# Minibinder mutations against a Brevundimonas RelE/ParE toxin

The target was a type II toxin-antitoxin system RelE/ParE family toxin from Brevundimonas sp.

Target sequence: MLTLVVAPRARTQIDQLLRQSQTQFGEAAADRYRALLLDAFDQLLNDPVPVSARLAPVKRTAWMFHLRHVRARKAASERVASPRHFIVYRHDEVRLEIVQVLDDRMDLETRLS

Starting minibinder: MSEDEKIYRALKRVQQRYYGGDENVKKDMIELAKRIMERYRPNDYLYNAALKGYRKALREGDLDALMDALEDVRMMLIVKLLFEAEQ

In silico complex, binder last:
């Protein structure tokens, strides 16, 4: 069983995502997004290279997994309808490291200014 | 603005048009896949994703597969540009 490690940058991004979700859509929406992330981590711990995973174009090997591909474990009314985030992660024989959690519609011009 | 950033913006626009029901987006999606293949080297992850989608669109008429591939490229560009900015 791989050990889950959440990098500090990813921790910060998760906290920001959940706070924004709560502010915009309320506590129930934030709870559903939290559950989605936990389901994603669990699924990657069990299978770190699912069919939907993609290699990122960076020097040190990293993978991308979009939350839209998380297998549903709850009724549709209890799920996030249109997940907008993806996970950048690394893995080896010991660890699954969550490196970043990013918005797939990120405004790179504003972010990089 | 870098060519990577221009391609990223174009990818966002075609995605919005595709899911917004624009019946005329097919040509622009195919041209964007070709532009990506011209920008990156063969066997680059960005090139390979665009080529896969391009082939599905031209050989099978599968625009959904092309859009999936273009979305993969867009995510790859987010990671590429953010990681480069941290260097």
């Amino acid at each position: 069983m791989l050990t889950l490690v959440v990098a500090p940058r990813a921790r910060t991004q998760i906290d920001q995502l959940l706070r924004q979700s709560q502010t915009q859509f309320g506590e129930a929406a934030a709870d559903r997004y939290r559950a989605l992330l936990l389901d994603a981590f669990d699924q990657l711990l069990n299978d770190p290279v699912p069919v939907s995973a993609r290699l990122a174009p960076v020097k040190r090997t990293a993978w991308m997994f979009h939350l839209r591909h998380v297998r549903a474990r709850k009724a549709a009314s209890e799920r996030v309808a249109s997940p907008r985030h993806f996970i950048v992660y690394r893995h080896d024989e010991v660890r699954l490291e969550i490196v970043q959690v990013l918005d797939d519609r990120m405004d790179l011009e504003t972010r990089l200014s | 603005m870098s060519e990577d950033e221009k391609i990223y913006r174009a990818l966002k626009r075609v995605q919005q048009r595709y899911y917004g029901g624009d019946e005329n987006v097919k040509k622009d999606m195919i041209e964007l896949a070709k532009r990506i293949m011209e920008r990156y080297r063969p066997n680059d992850y960005l090139y390979n994703a665009a080529l896969k989608g391009y082939r599905k669109a031209l050989r099978e008429g599968d625009l959904d597969a092309l859009m999936d591939a273009l979305e993969d490229v867009r995510m790859m560009l987010i990671v590429k540009l953010l990681f480069e900015a941290e260097q």

Nothing was tested at the bench; all structures and effects on binding were computed.

## R74V and E86I

On binder helix 4, Arg74 hydrogen-bonded to the backbone of target Asp104, and Glu86 formed a salt bridge with target Arg9. Predicted affinity fell sharply with R74V and E86I. Both nonpolar replacements only grazed those partners, so either lost polar contact could have been responsible.

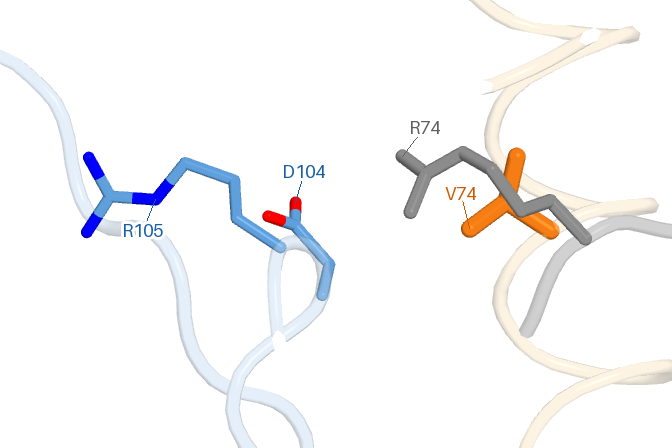
R74V near target Asp104 and Arg105, with the old side chain gray, the new one orange and target residues blue. Here and below, any dashes link polar atoms that lie close in one sampled model; the text follows the consensus of the predictions, so the two can differ.

## M75E

Met75, on helix 4, rested against target Met64, His66 and Phe86. M75E left predicted affinity about unchanged and was not kept. The glutamate formed a salt bridge with target Arg68, a gain perhaps offset by reduced packing and the nearby negative charge of target Asp104.

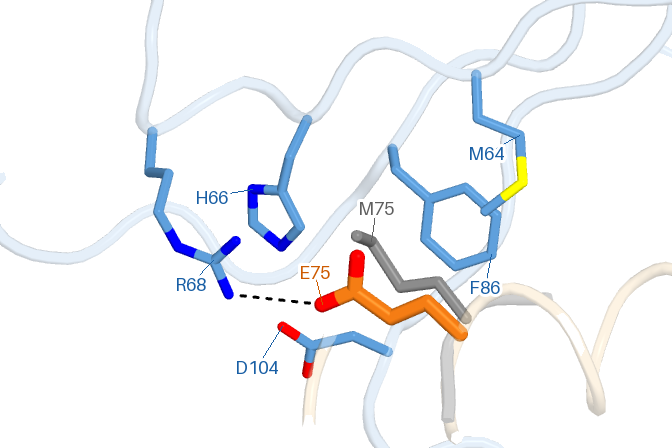
M75E with target Met64, His66, Arg68, Phe86 and Asp104.

## M76R and E86K

Binder Met76 lay against target Pro57 and Met64, while Glu86 paired with target Arg9. The mutant carrying M76R and E86K was a far poorer predicted binder. It had no reliable pose. Charge on a nonpolar patch, or lysine facing arginine, could each explain this.

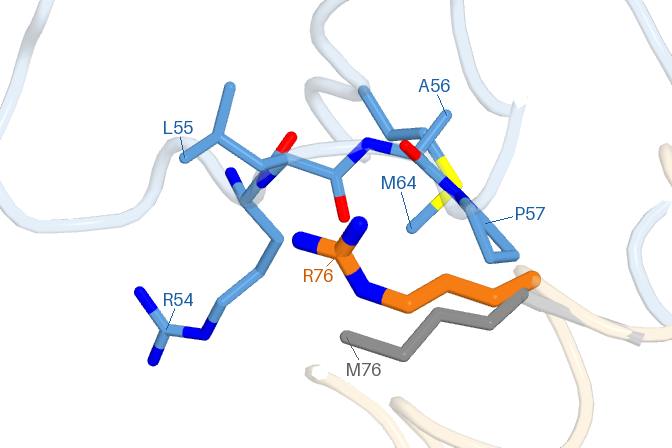
M76R laid onto the parent's pose, near target Pro57 and Met64.

## D72P and M76R

D72P replaced a helix 4 aspartate that packed and paired with target Arg54, and M76R replaced the methionine on target Pro57 and Met64. The combination was computed to be highly unfavorable. Its placement was uncertain. Proline removes the charge and tends to disrupt helices, but the arginine may also have contributed.

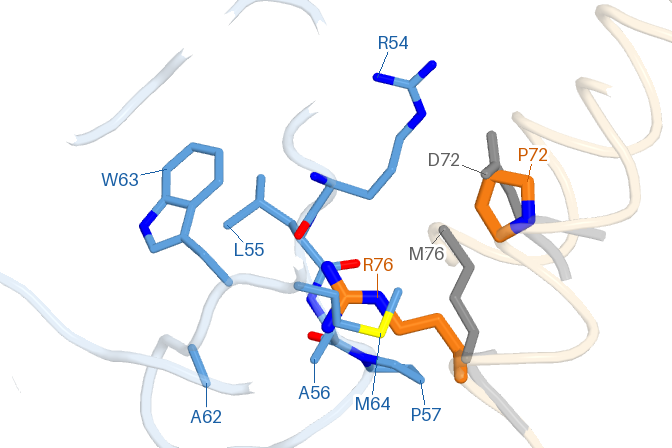
D72P and M76R laid onto the parent's pose, near target Arg54, Pro57 and Met64.

## R74K

R74K changed only the binder arginine that bonded to the backbone of target Asp104. Predicted affinity rose, and this mutant became the parent sequence. Lysine preserved the hydrogen bond, and binder Glu5 gained contact with target Leu112. The slimmer donor may have fitted more easily, though the contacts gave no clear explanation.

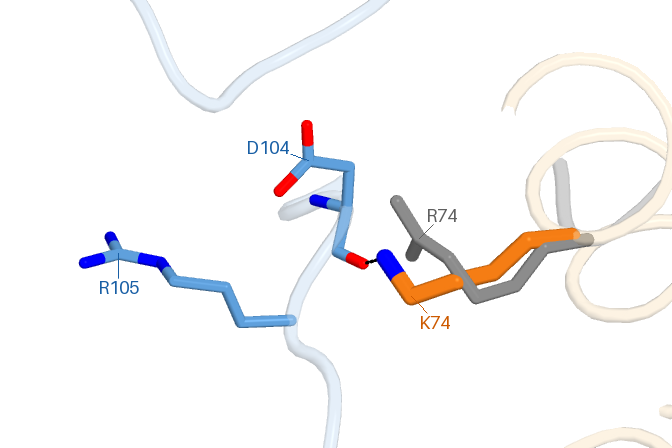
R74K beside target Asp104 and Arg105.

## M75Y

In the new parent sequence, Met75 touched target Arg54, Met64, His66 and Phe86. With M75Y, the design was expected to be a weaker binder. Tyrosine kept most of that packing, reached target Asp104 and hydrogen-bonded to target Arg68. Its rigid ring may have been awkward here despite the new bond.

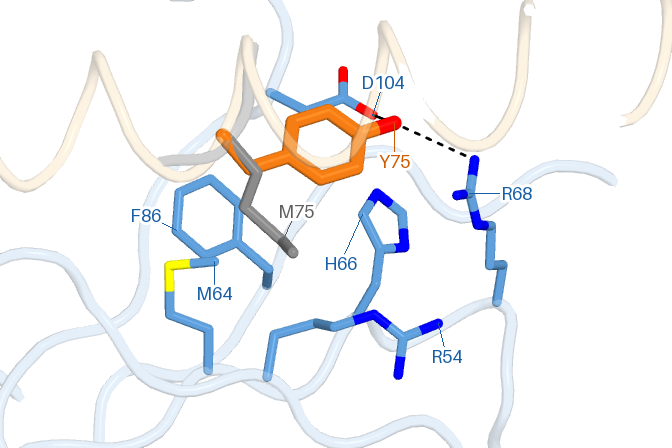
M75Y among target Arg54, Met64, His66, Arg68, Phe86 and Asp104.

## I78Y

Ile78, on helix 4, sat against target Phe86 and Asp104. I78Y caused a steep fall in predicted affinity. Tyrosine extended to target Leu102, Met106 and Leu108, while binder Leu82 lost contact with Met106 and Leu108. The ring probably displaced a neighbor that already served this hydrophobic surface.

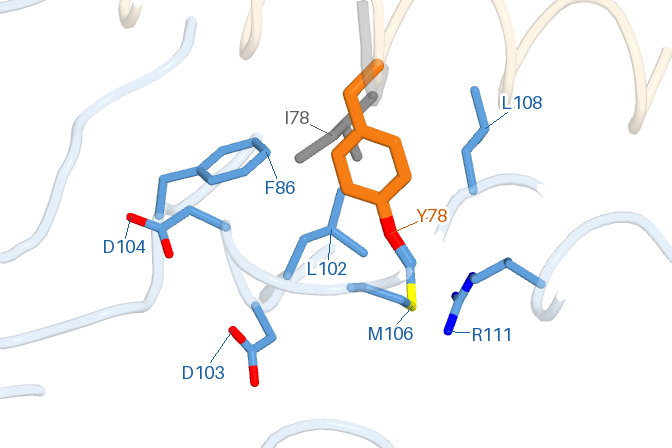
I78Y with target Phe86, Leu102, Asp104, Met106 and Leu108.

## E86D

E86D shortened the binder acid paired with target Arg9. The mutation was computed to be roughly neutral, and the parent sequence stayed. Aspartate maintained the salt bridge, suggesting that charge mattered more than length here.

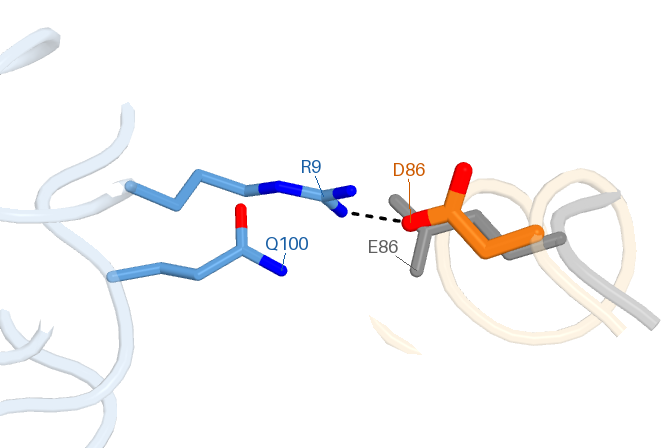
E86D near target Arg9 and Gln100.

## L77A and F83L

On helix 4, Leu77 only brushed target Leu108, and Phe83 leaned on target Val58. Together, L77A and F83L gave a much poorer predicted binder. Ala77 had no lasting target contact, and Leu83 merely skimmed target Gln100. Leu77 may have supported the binder's own fold, but the two effects could not be separated.

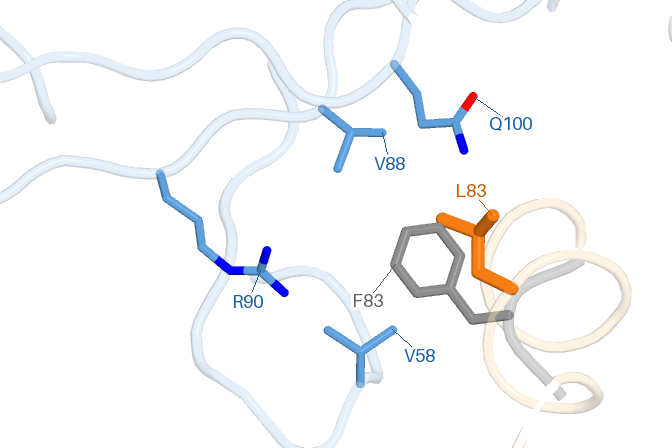
F83L with target Val58, Val88, Arg90 and Gln100.

## M75E and F83A

M75E replaced the methionine on target Arg54, Met64, His66 and Phe86, while F83A removed the ring on target Val58. This mutant was a better predicted binder and became the parent sequence, retaining R74K.

Glu75 packed against target His66 and Phe86 and paired with Arg68, though it remained near Asp104. Ala83 hardly reached target Val58, so the ring was apparently dispensable. M75E alone had been neutral, but that was before R74K, and F83A was never tried alone, so neither could take sole credit.

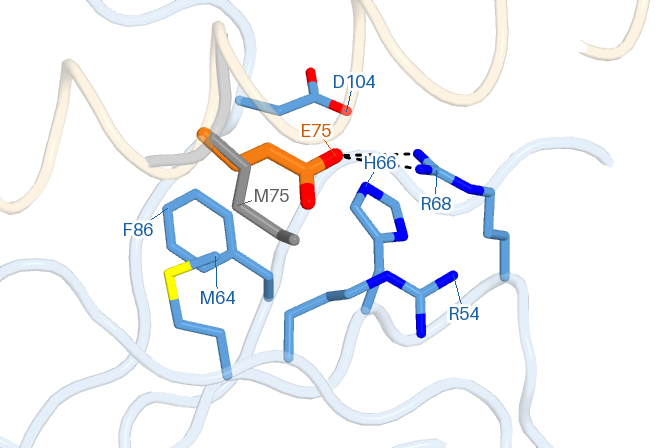
M75E with target Arg54, Met64, His66, Arg68, Phe86 and Asp104.

## M76A

M76A trimmed the binder methionine covering target Pro57 and Met64. Predicted affinity fell. Alanine still touched both, but Tyr45, on binder helix 3, moved from target Leu55 and Ala56 to Arg54. The small side chain probably underfilled the site and let its surroundings shift.

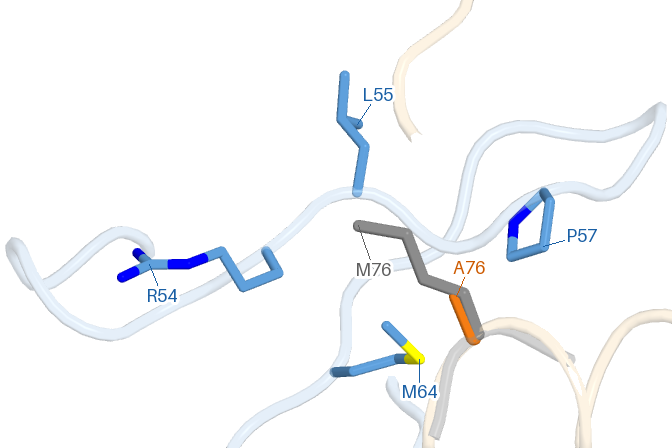
M76A near target Arg54, Leu55, Pro57 and Met64.

## M76I

M76I put a branched side chain in place of the same methionine on target Pro57 and Met64. The result was expected to be a much weaker binder. Those contacts survived, but binder Tyr45 again left target Leu55 and Ala56 for Arg54, and binder Asp72 lost its packing on Arg54. The site seemed to need methionine's long, flexible shape as well as its hydrophobicity.

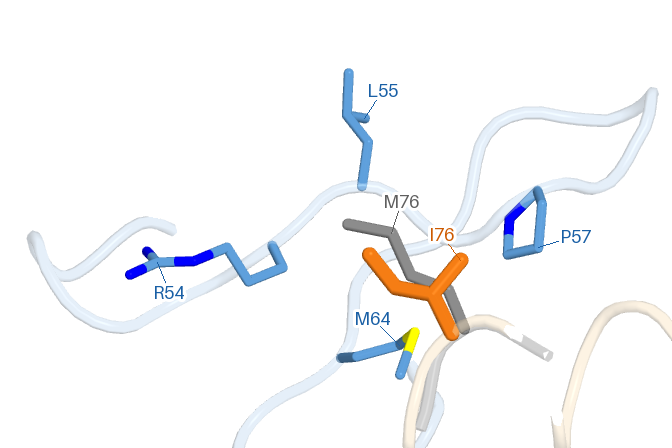
M76I near target Arg54, Leu55, Pro57 and Met64.

## Y45R and E75I

Binder Tyr45 covered target Leu55 and Ala56, and Glu75 touched target His66 and Phe86 while pairing with Arg68. Y45R with E75I was computed to be strongly unfavorable. Arg45 held only Leu55, and Ile75 packed on target Met64 and Phe86 but gave up His66 and the salt bridge. Either loss may have outweighed a new salt bridge between binder Lys74 and target Asp104.

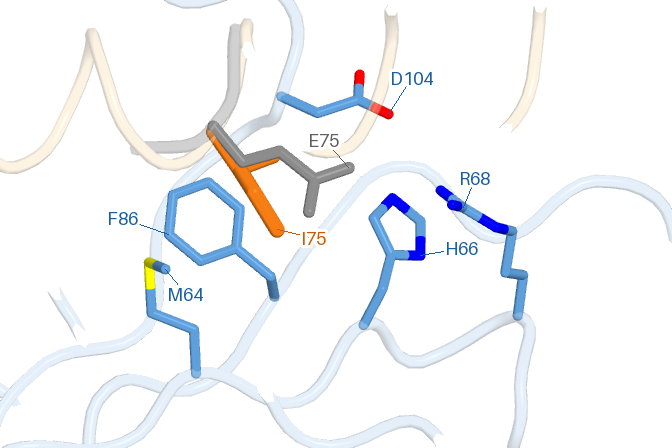
E75I with target Met64, His66, Arg68, Phe86 and Asp104.

## L81K and L82A

Late in helix 4, Leu81 touched target Leu108, and Leu82 nestled against target Leu102, Met106 and Leu108. The mutant with L81K and L82A was a poorer predicted binder. Lys81 packed on target Leu108 and Leu112, whereas Ala82 made no stable contact. Uncovering that hydrophobic patch was a plausible cause, although neither mutation was tested alone.

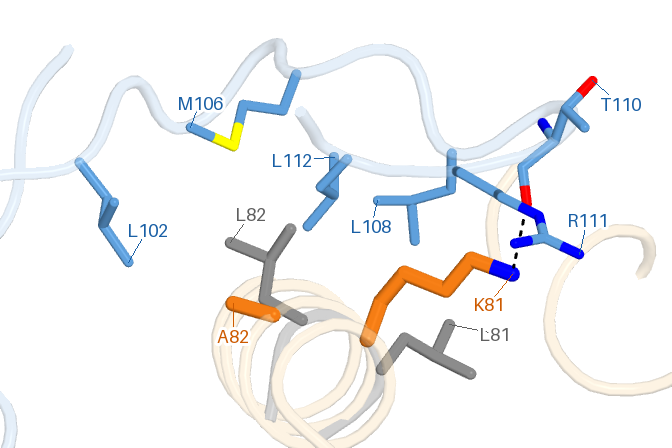
L81K and L82A with target Leu102, Met106, Leu108 and Leu112.

## A85S and E86L

Near the binder's C-terminus, Ala85 lightly touched target Leu112, and Glu86 paired with target Arg9. Predicted affinity dropped steeply with A85S and E86L. No dependable pose emerged. Every mutant lacking an acid at position 86 fared badly, which implicated the salt bridge, but each also carried a second mutation.

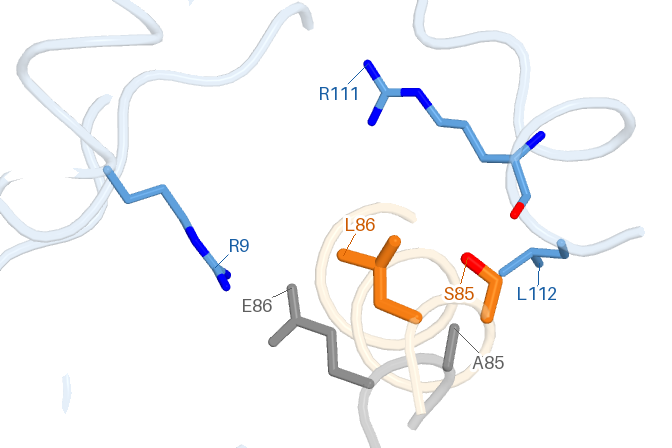
A85S and E86L laid onto the parent's pose, near target Arg9, Arg111 and Leu112.

## K80R

Lys80, on helix 4, made only glancing contact with target Pro57. K80R was computed to be very unfavorable. The mutant could not be placed with confidence, and the original contact did not explain why so conservative a change cost so much.

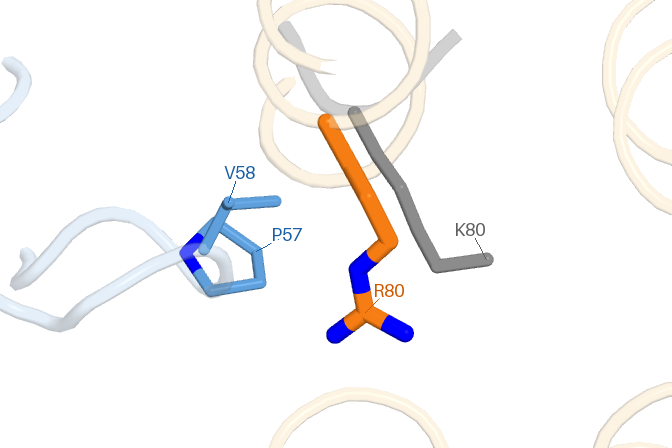
K80R near target Pro57 and Val58.

## The final design

The best design carried R74K, M75E and F83A. It was a better predicted binder than the starting sequence, with a confidently modelled interface.

Final sequence: MSEDEKIYRALKRVQQRYYGGDENVKKDMIELAKRIMERYRPNDYLYNAALKGYRKALREGDLDALMDALEDVKEMLIVKLLAEAEQ

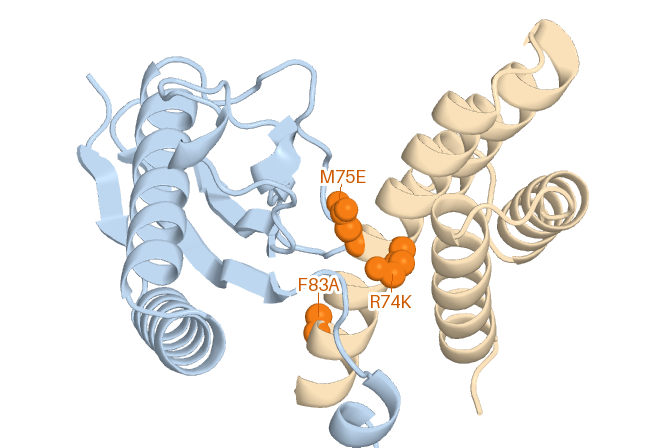
The final complex, with the target pale blue, the binder pale orange and side chains that differ from the start as orange spheres.

## What the target wanted

The predictions favored a nonpolar face on binder helix 4: flexible Met76 on target Pro57 and Met64, compact Ile78 and Val79 on target Phe86, and Leu81 and Leu82 on the patch around target Leu108. Binder Tyr45 and Leu46 covered the target loop from Leu55 to Pro57. From helix 1, binder Tyr8 bonded to the backbone of target Met106, and binder Arg9 paired with target Glu109.

Around that face, the favored design offered acids to the target's arginines: Asp72 to Arg54, Glu71 and Glu75 to Arg68, and Glu86 to Arg9, where aspartate did about as well. Lysine was preferred at binder position 74 as a donor to the backbone of target Asp104, and alanine sufficed at 83 alongside Glu75.

The predictions argued against tyrosine at binder positions 75 and 78, alanine or isoleucine at 76, and arginine at 80. With less certainty, because the mutations came in pairs, they also disfavored proline at 72, arginine at 76, shrinking Leu77 or Leu82, replacing Tyr45, and removing the acid at 86.